Target, a Bacillus helix-turn-helix domain-containing protein: MILNLSIEKALVRRIKLIRFINQENRWFRIKEISSHLQITDVTVRKDIELLKEEVMESWSLTIEKGKGVYLEKTLNESLSLVESRILRKSLVLKICEELIFKKNTIHSLSQKLHLQPSSLYTTINKLGKKYTTLV

Starting design, a 64-residue minibinder: MKENPKEIFEELFKEVKKTGDKDLYFFLRSLYLEIMADLDGEEEARKVLEEFLEKYGLKEKFGE

Computed backbone of the complex, before any changes:
């Protein structure tokens, strides 16, 4: 997930995906999307399912066999809102925010973020090494 | 329209500056540059980096 101390690649990939299908008002075949992103068709389908809940409430994503993926918009809202919603899921950014605004214990932070303490400890150690390598 | 990805990072930059934590600030800046390179291309990310280095006087980053 964040072993490289960077924003999660799956989040960036979903932003690229929604940007791609937002460029035109048409059906996009799964192969078209997977070729553009250089990922598998299975991964595209999984990303679309997540994006269905990440798009604006006035938007819908539809997958139809033989047609592909279609983004329908009832209201003309900025794509940047979807991108921000996706970015706010980042564990790396959530940890940074907690470090900036308040002090937390490993246990309280793991409860707040619904993570196992061992996963959180690994993430904080990666940030700490990059952040405090001089300690 | 309240926020976009850039505004999320700008808010974090502002808040981390209040803490005085220079290492966390530069870490956040590196995250921002990485995502900009992934999304908007390395040329755009380099421009952002160069402007940041000039604006914030990081002349001693290699000497310290």
């Amino acid at each position: 997930m964040i072993l490289n101390l960077s924003i999660e690649k799956a989040l960036v990939r979903r932003i690229k995906l929604i940007r791609f299908i937002n460029q035109e008002n048409r059906w996009f075949r799964i192969k078209e999307i997977s070729s553009h992103l250089q990922i598998t068709d299975v991964t595209v389908r999984k990303d679309i399912e997540l994006l269905k809940e990440e798009v604006m409430e006035s938007w819908s994503l539809t997958i139809e066999k033989g047609k592909g993926v279609y983004l329908e918009k009832t209201l003309n809202e900025s794509l940047s809102l979807v991108e921000s919603r996706i970015l706010r899921k980042s564990l790396v950014l959530k940890i940074c925010e907690e470090l900036i605004f308040k002090k937390n214990t490993i246990h309280s932070l793991s409860q707040k973020l619904h993570l196992q303490p061992s996963s959180l400890y690994t993430t904080i150690n990666k940030l700490g090494k990059k952040y405090t390598t001089l300690v | 329209m309240k926020e976009n990805p850039k505004e999320i990072f700008e808010e974090l930059f502002k808040e981390v500056k209040k803490t005085g934590d220079k290492d966390l600030y530069f870490f956040l800046r590196s995250l921002y540059l990485e995502i900009m390179a992934d999304l908007d291309g390395e040329e755009e990310a380099r421009k952002v980096l160069e402007e940041f280095l000039e604006k914030y006087g990081l002349k001693e980053k290699f000497g310290e």

The target's site is mostly helical. It offers nonpolar side chains, including V12, I15, L87, V92, L93, C96, I100 and F101, alongside charged ones such as K16, R19, R88 and E97. All structures and binding changes here are computational predictions, not experimental observations. Each step makes a replacement in the parent sequence, the best binder so far.

## Step 1: L39P

Problem: Binder L39, in helix 2, packs against target V12, I15, K16 and R19, with a backbone hydrogen bond to R19. Would ordering L39P give a better binder?

Solution: No, it is predicted to be worse, and the parent sequence stays. No reliable bound structure emerges. Proline probably distorts the helix while giving up leucine's packing.

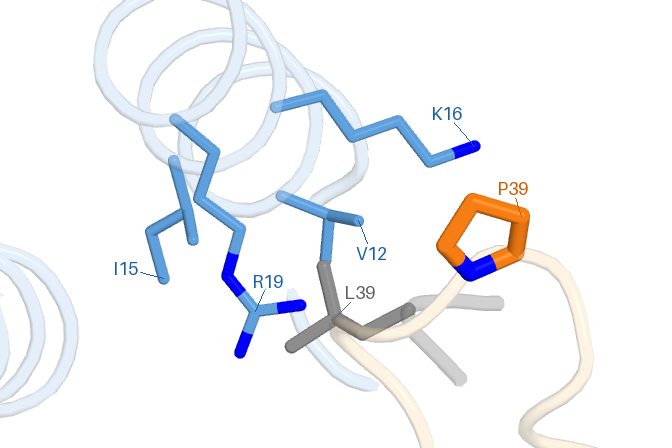
L39P overlaid on the parent pose, with the old side chain gray, the new one orange, and target V12, I15, K16 and R19 blue. These views use one predicted model apiece and draw its polar contacts as dashes; the discussion ignores those that don't recur across predictions.

## Step 2: L28A

Problem: Binder L28, in helix 2, rests against target C96. How would L28A change the interaction?

Solution: It is predicted to weaken it, so leucine stays. The variant's placement is uncertain, but alanine may leave a cavity at the interface or within the binder.

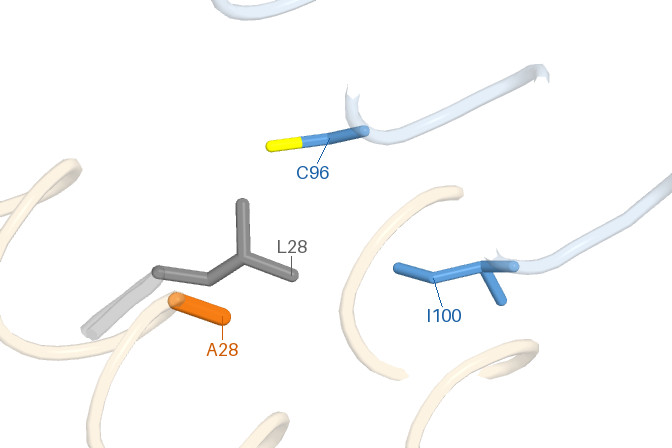
L28A with target C96 and I100.

## Step 3: N4Y

Problem: Binder N4, in the opening loop, has a backbone hydrogen bond with target S84. Would you expect N4Y to loosen the binder's hold?

Solution: Yes, the modelled hold loosens, and asparagine is kept. No dependable pose is found. A backbone bond need not depend on the side chain, so tyrosine may act indirectly by reshaping the loop.

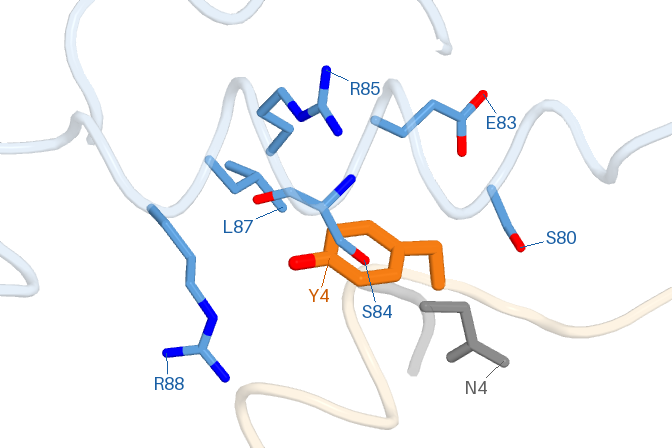
N4Y overlaid on the parent pose, with target E83, S84 and R88.

## Step 4: E34A

Problem: Binder E34, in helix 2, lies against target S6. Is E34A likely to make the binder stickier?

Solution: No, predicted binding is about unchanged, and the parent sequence stands. Alanine only grazes target L5, suggesting that the glutamate's contact contributes little.

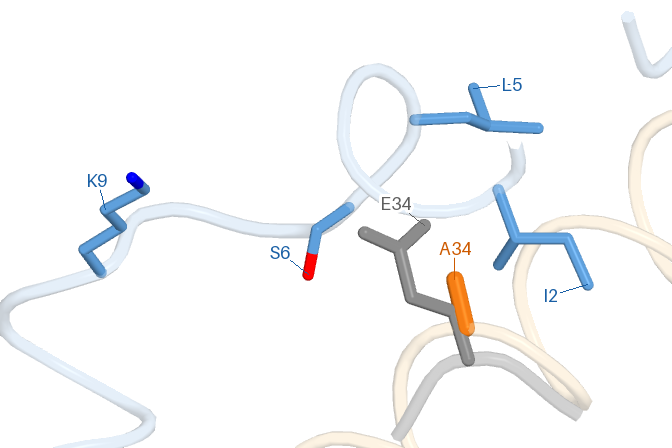
E34A with target L5 and S6.

## Step 5: E11Q

Problem: Binder E11, in helix 1, has no lasting target contact. Is E11Q an order you would regret?

Solution: Not really; computed binding is about the same, though the replacement is not kept. Glutamine makes no lasting contact either. Elsewhere, binder E34 gains a hydrogen bond to target S6 and binder P5 leaves target L87, changes that seem minor or offsetting.

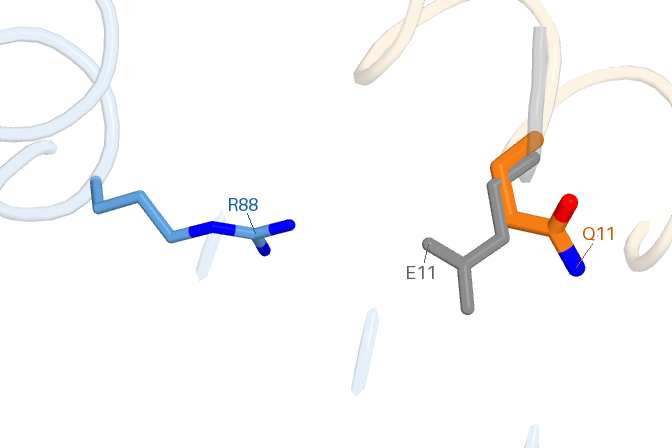
E11Q with target R88.

## Step 6: E34R

Problem: E34R reverses the charge of the binder's helix 2 glutamate that touches target S6. Does this variant lose affinity?

Solution: No, predicted affinity is roughly preserved, and the parent sequence remains. Arginine still touches target S6 and hydrogen-bonds to the backbone of target L3, a residue that binder S30 now meets. With glutamate, alanine and arginine faring alike, this position appears tolerant.

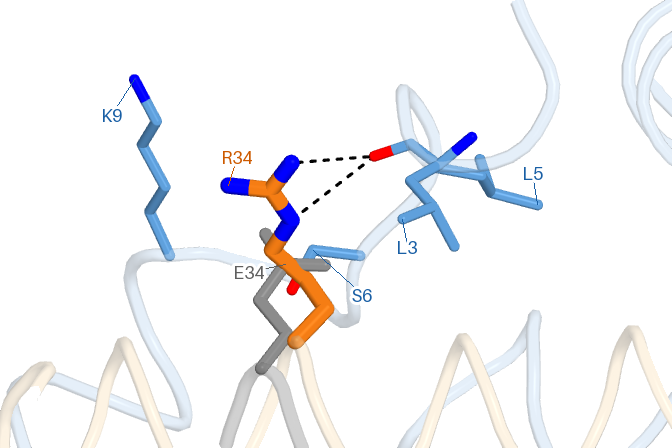
E34R with target L3 and S6.

## Step 7: D23W

Problem: Binder D23, in helix 2, touches target Y131. Would ordering D23W give a better binder?

Solution: No, the prediction is an equivalent binder, so aspartate stays. Tryptophan reaches target L134 as well as Y131. Binder I8 and L31 pick up target L87 and I7 respectively, and binder E34 hydrogen-bonds to target S6. The contacts do not explain why these additions bring no benefit.

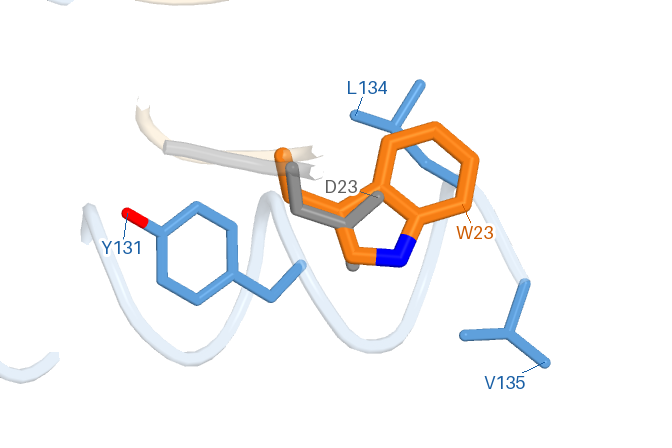
D23W with target Y131, L134 and V135.

## Step 8: I8Y

Problem: Binder I8, in helix 1, sits against target S84 and R88. How would I8Y change the interaction?

Solution: It is predicted to change little and is not adopted. Tyrosine keeps target R88 and trades S84 for packing and a hydrogen bond with E97. Binder M1 also reaches target R88, and binder L31 reaches target I7 and L93. The ring apparently fits, though its hydrogen bond may only replace one with water.

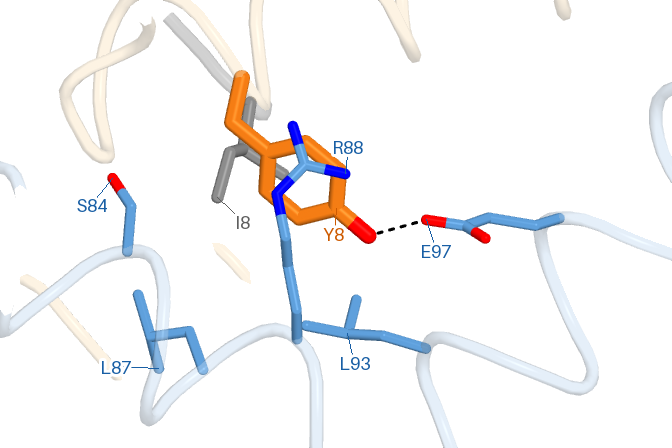
I8Y with target S84, R88 and E97.

## Step 9: I8S

Problem: I8S puts a small polar residue where the binder's helix 1 meets target S84 and R88. Would you expect it to loosen the hold?

Solution: Yes, the computed hold loosens, so isoleucine remains. The variant cannot be placed reliably. Since tyrosine is tolerated, serine probably lacks the nonpolar bulk needed here.

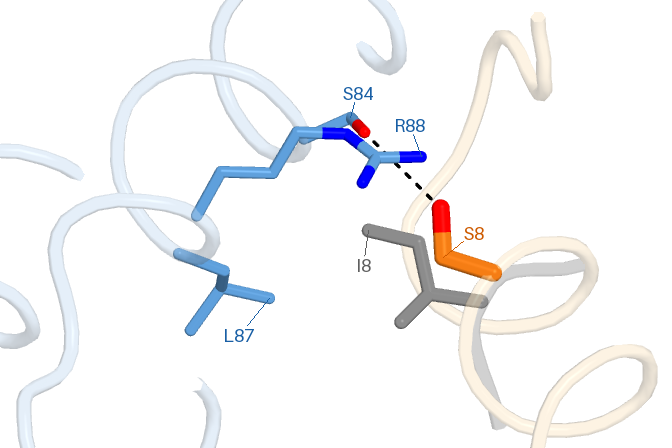
I8S with target S84, L87 and R88.

## Step 10: D38I

Problem: Binder D38, in helix 2, touches target V12 and has a backbone hydrogen bond with target K16. Is D38I likely to make the binder stickier?

Solution: No, it is predicted to be less sticky and is dropped. Its bound arrangement is unclear. Isoleucine might suit target V12, but it removes a negative charge that plausibly complements target K16.

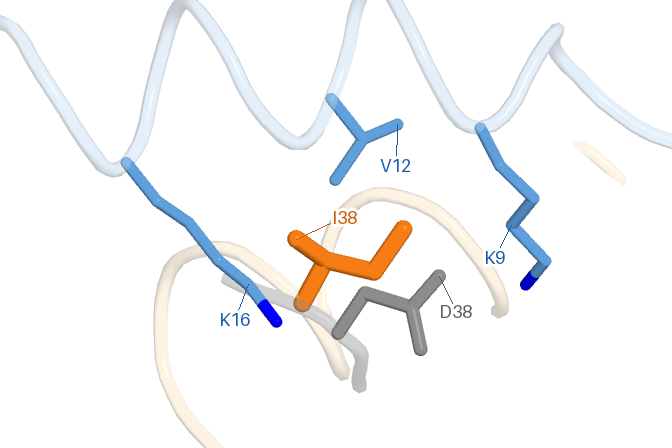
D38I overlaid on the parent pose, with target K9, V12 and K16.

## Step 11: M1F

Problem: Binder M1 begins the opening loop and has no persistent target contact. Would you regret ordering M1F?

Solution: Probably; predicted binding gets worse, and methionine stays. No trustworthy complex emerges, and the parent's contacts offer no explanation.

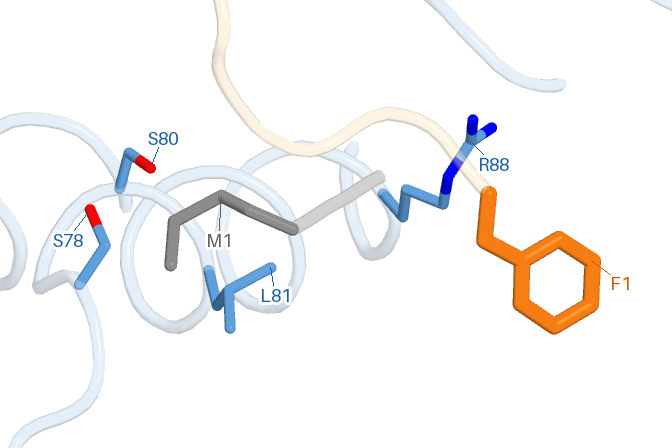
M1F overlaid on the parent pose, with target S80, L81 and R88.

## Step 12: F9V

Problem: Binder F9, in helix 1, presses against target L93. Does the F9V variant lose affinity?

Solution: Yes, predicted affinity falls, so phenylalanine is retained. The pose is uncertain. Valine is also nonpolar, but may be too short to fill the ring's space, and it is less favorable in helices.

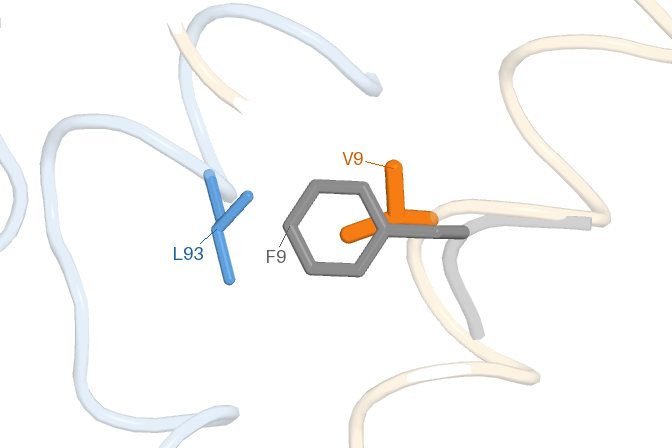
F9V with target L93.

## Step 13: L39E

Problem: Binder L39, in helix 2, contacts target V12, I15, K16 and R19. Would ordering L39E give a better binder?

Solution: No, a worse one is predicted, and leucine stays. No convincing pose results. Although target K16 and R19 are positive, burying a charge against target V12 and I15 is probably costly. Together with L39P, this suggests a need for a nonpolar, helix-compatible residue.

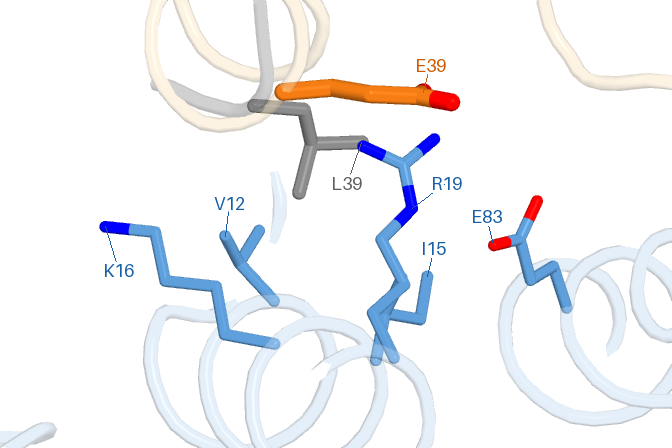
L39E overlaid on the parent pose, with target V12, I15, K16 and R19.

## Step 14: L31F

Problem: Binder L31, in helix 2, touches target S6. How would L31F change the interaction?

Solution: It is predicted to strengthen it, and L31F enters the parent sequence. The pose shifts, with phenylalanine packing against target E8, V92 and L93. Binder I8, L12 and E34 gain target L87, L93 and I2 respectively, while binder L28 loses target C96. The larger ring probably seats the binder better on the nonpolar patch.

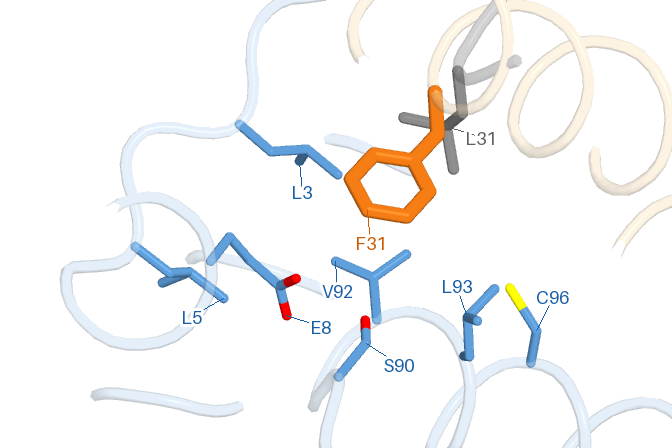
L31F with target E8, V92 and L93.

## Step 15: V16D

Problem: Binder V16, in helix 1, leans on target I100. Would you expect V16D to loosen the hold?

Solution: Yes, the predicted hold loosens greatly, and the L31F parent stands. The variant has no reliable placement. Aspartate likely pays heavily for shedding water beside a nonpolar partner, and may also destabilize the helix.

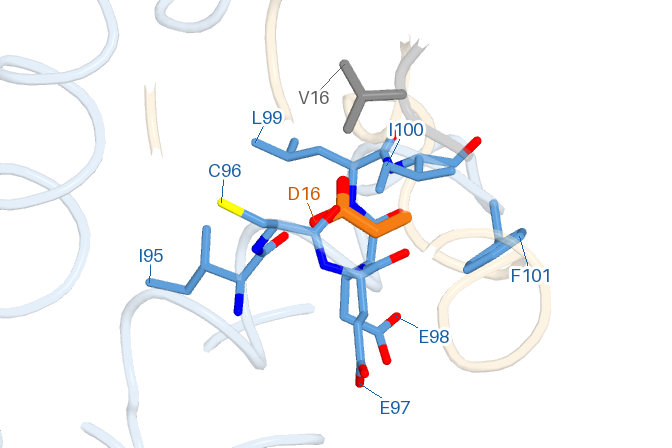
V16D overlaid on the parent pose, with target E97, I100 and F101.

## Step 16: I8V

Problem: Binder I8, in helix 1, now touches target S84, L87 and R88. Is I8V likely to make the binder stickier?

Solution: No, it is modelled as less sticky, so isoleucine stays. Valine keeps the same partners. Binder E11 gains a salt bridge to target R88, while binder E3 loses a backbone hydrogen bond with target S84. As with serine, reduced bulk may mean looser packing, even though the partners here are unchanged.

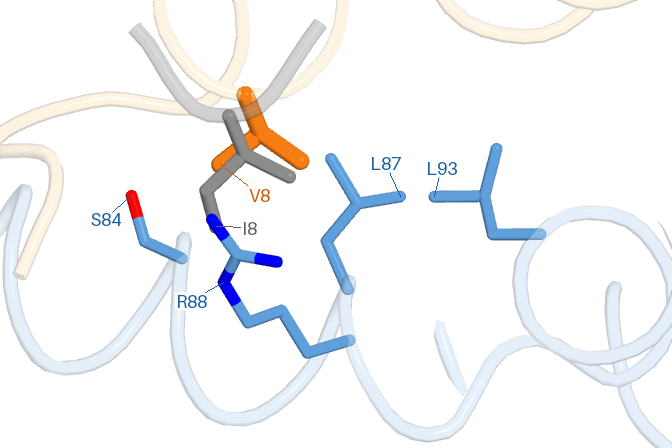
I8V with target S84, L87 and R88.

## Step 17: F62Y

Problem: Binder F62, in helix 4, makes no consistent target contact. Is F62Y an order you would regret?

Solution: No, predicted binding improves greatly, and F62Y joins the parent sequence. Tyrosine makes no consistent target contact either. However, binder I8 gains target L93 as binder F9 and L12 lose it, and binder L12 gains target C96 and I100. Binder E34 loses a hydrogen bond to the backbone of target L3. The added hydroxyl may adjust the binder's fold and reseat helix 1, but the contacts do not establish the cause.

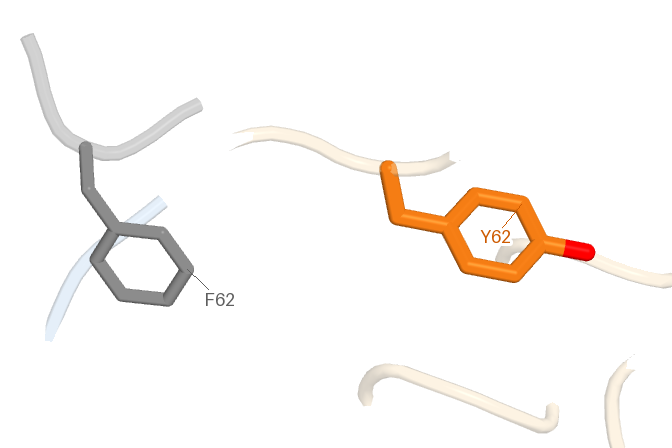
F62Y with the previous binder overlaid on the new pose and no target residue near enough to draw.

## What the target wants

The best design, L31F+F62Y, is predicted to bind far better than the start: MKENPKEIFEELFKEVKKTGDKDLYFFLRSFYLEIMADLDGEEEARKVLEEFLEKYGLKEKYGE

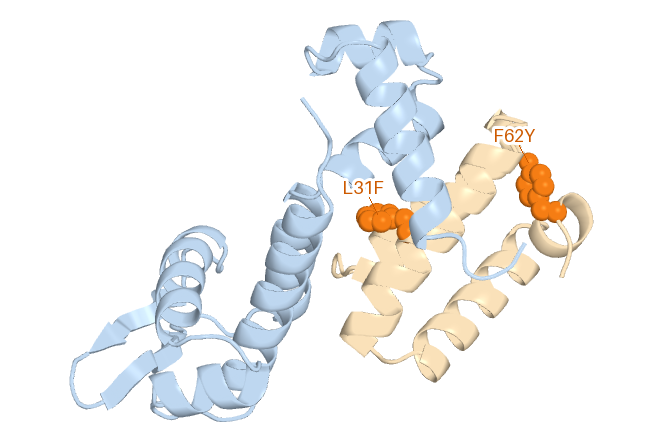
The final complex, with the target pale blue, the binder pale orange and the L31F+F62Y side chains as orange spheres.

The predictions favor a broad nonpolar face on helices 1 and 2. Binder I8 covers target L87 and L93, binder L12, V16 and L24 gather around target I100, binder F27 and F31 meet target V92, and binder L39 rests on target V12 and I15. Among the residues tried, they favor at least isoleucine's bulk at binder position 8, phenylalanine at 9 and 31, valine at 16, and leucine at 28 and 39.

Acidic residues complement this face: binder E3, D38 and D40 form modelled salt bridges with target R88, K16 and R19 respectively, though of these binder residues only D38 is tested. In the starting design, binder positions 11, 23 and 34 tolerate the replacements tried without predicted gain. Away from the interface, tyrosine is favored at binder position 62.

The predictions disfavor negative charge at binder positions 16 and 39, proline at 39, smaller side chains at 8, 9 and 28, isoleucine in place of D38, and the aromatic replacements tried at 1 and 4.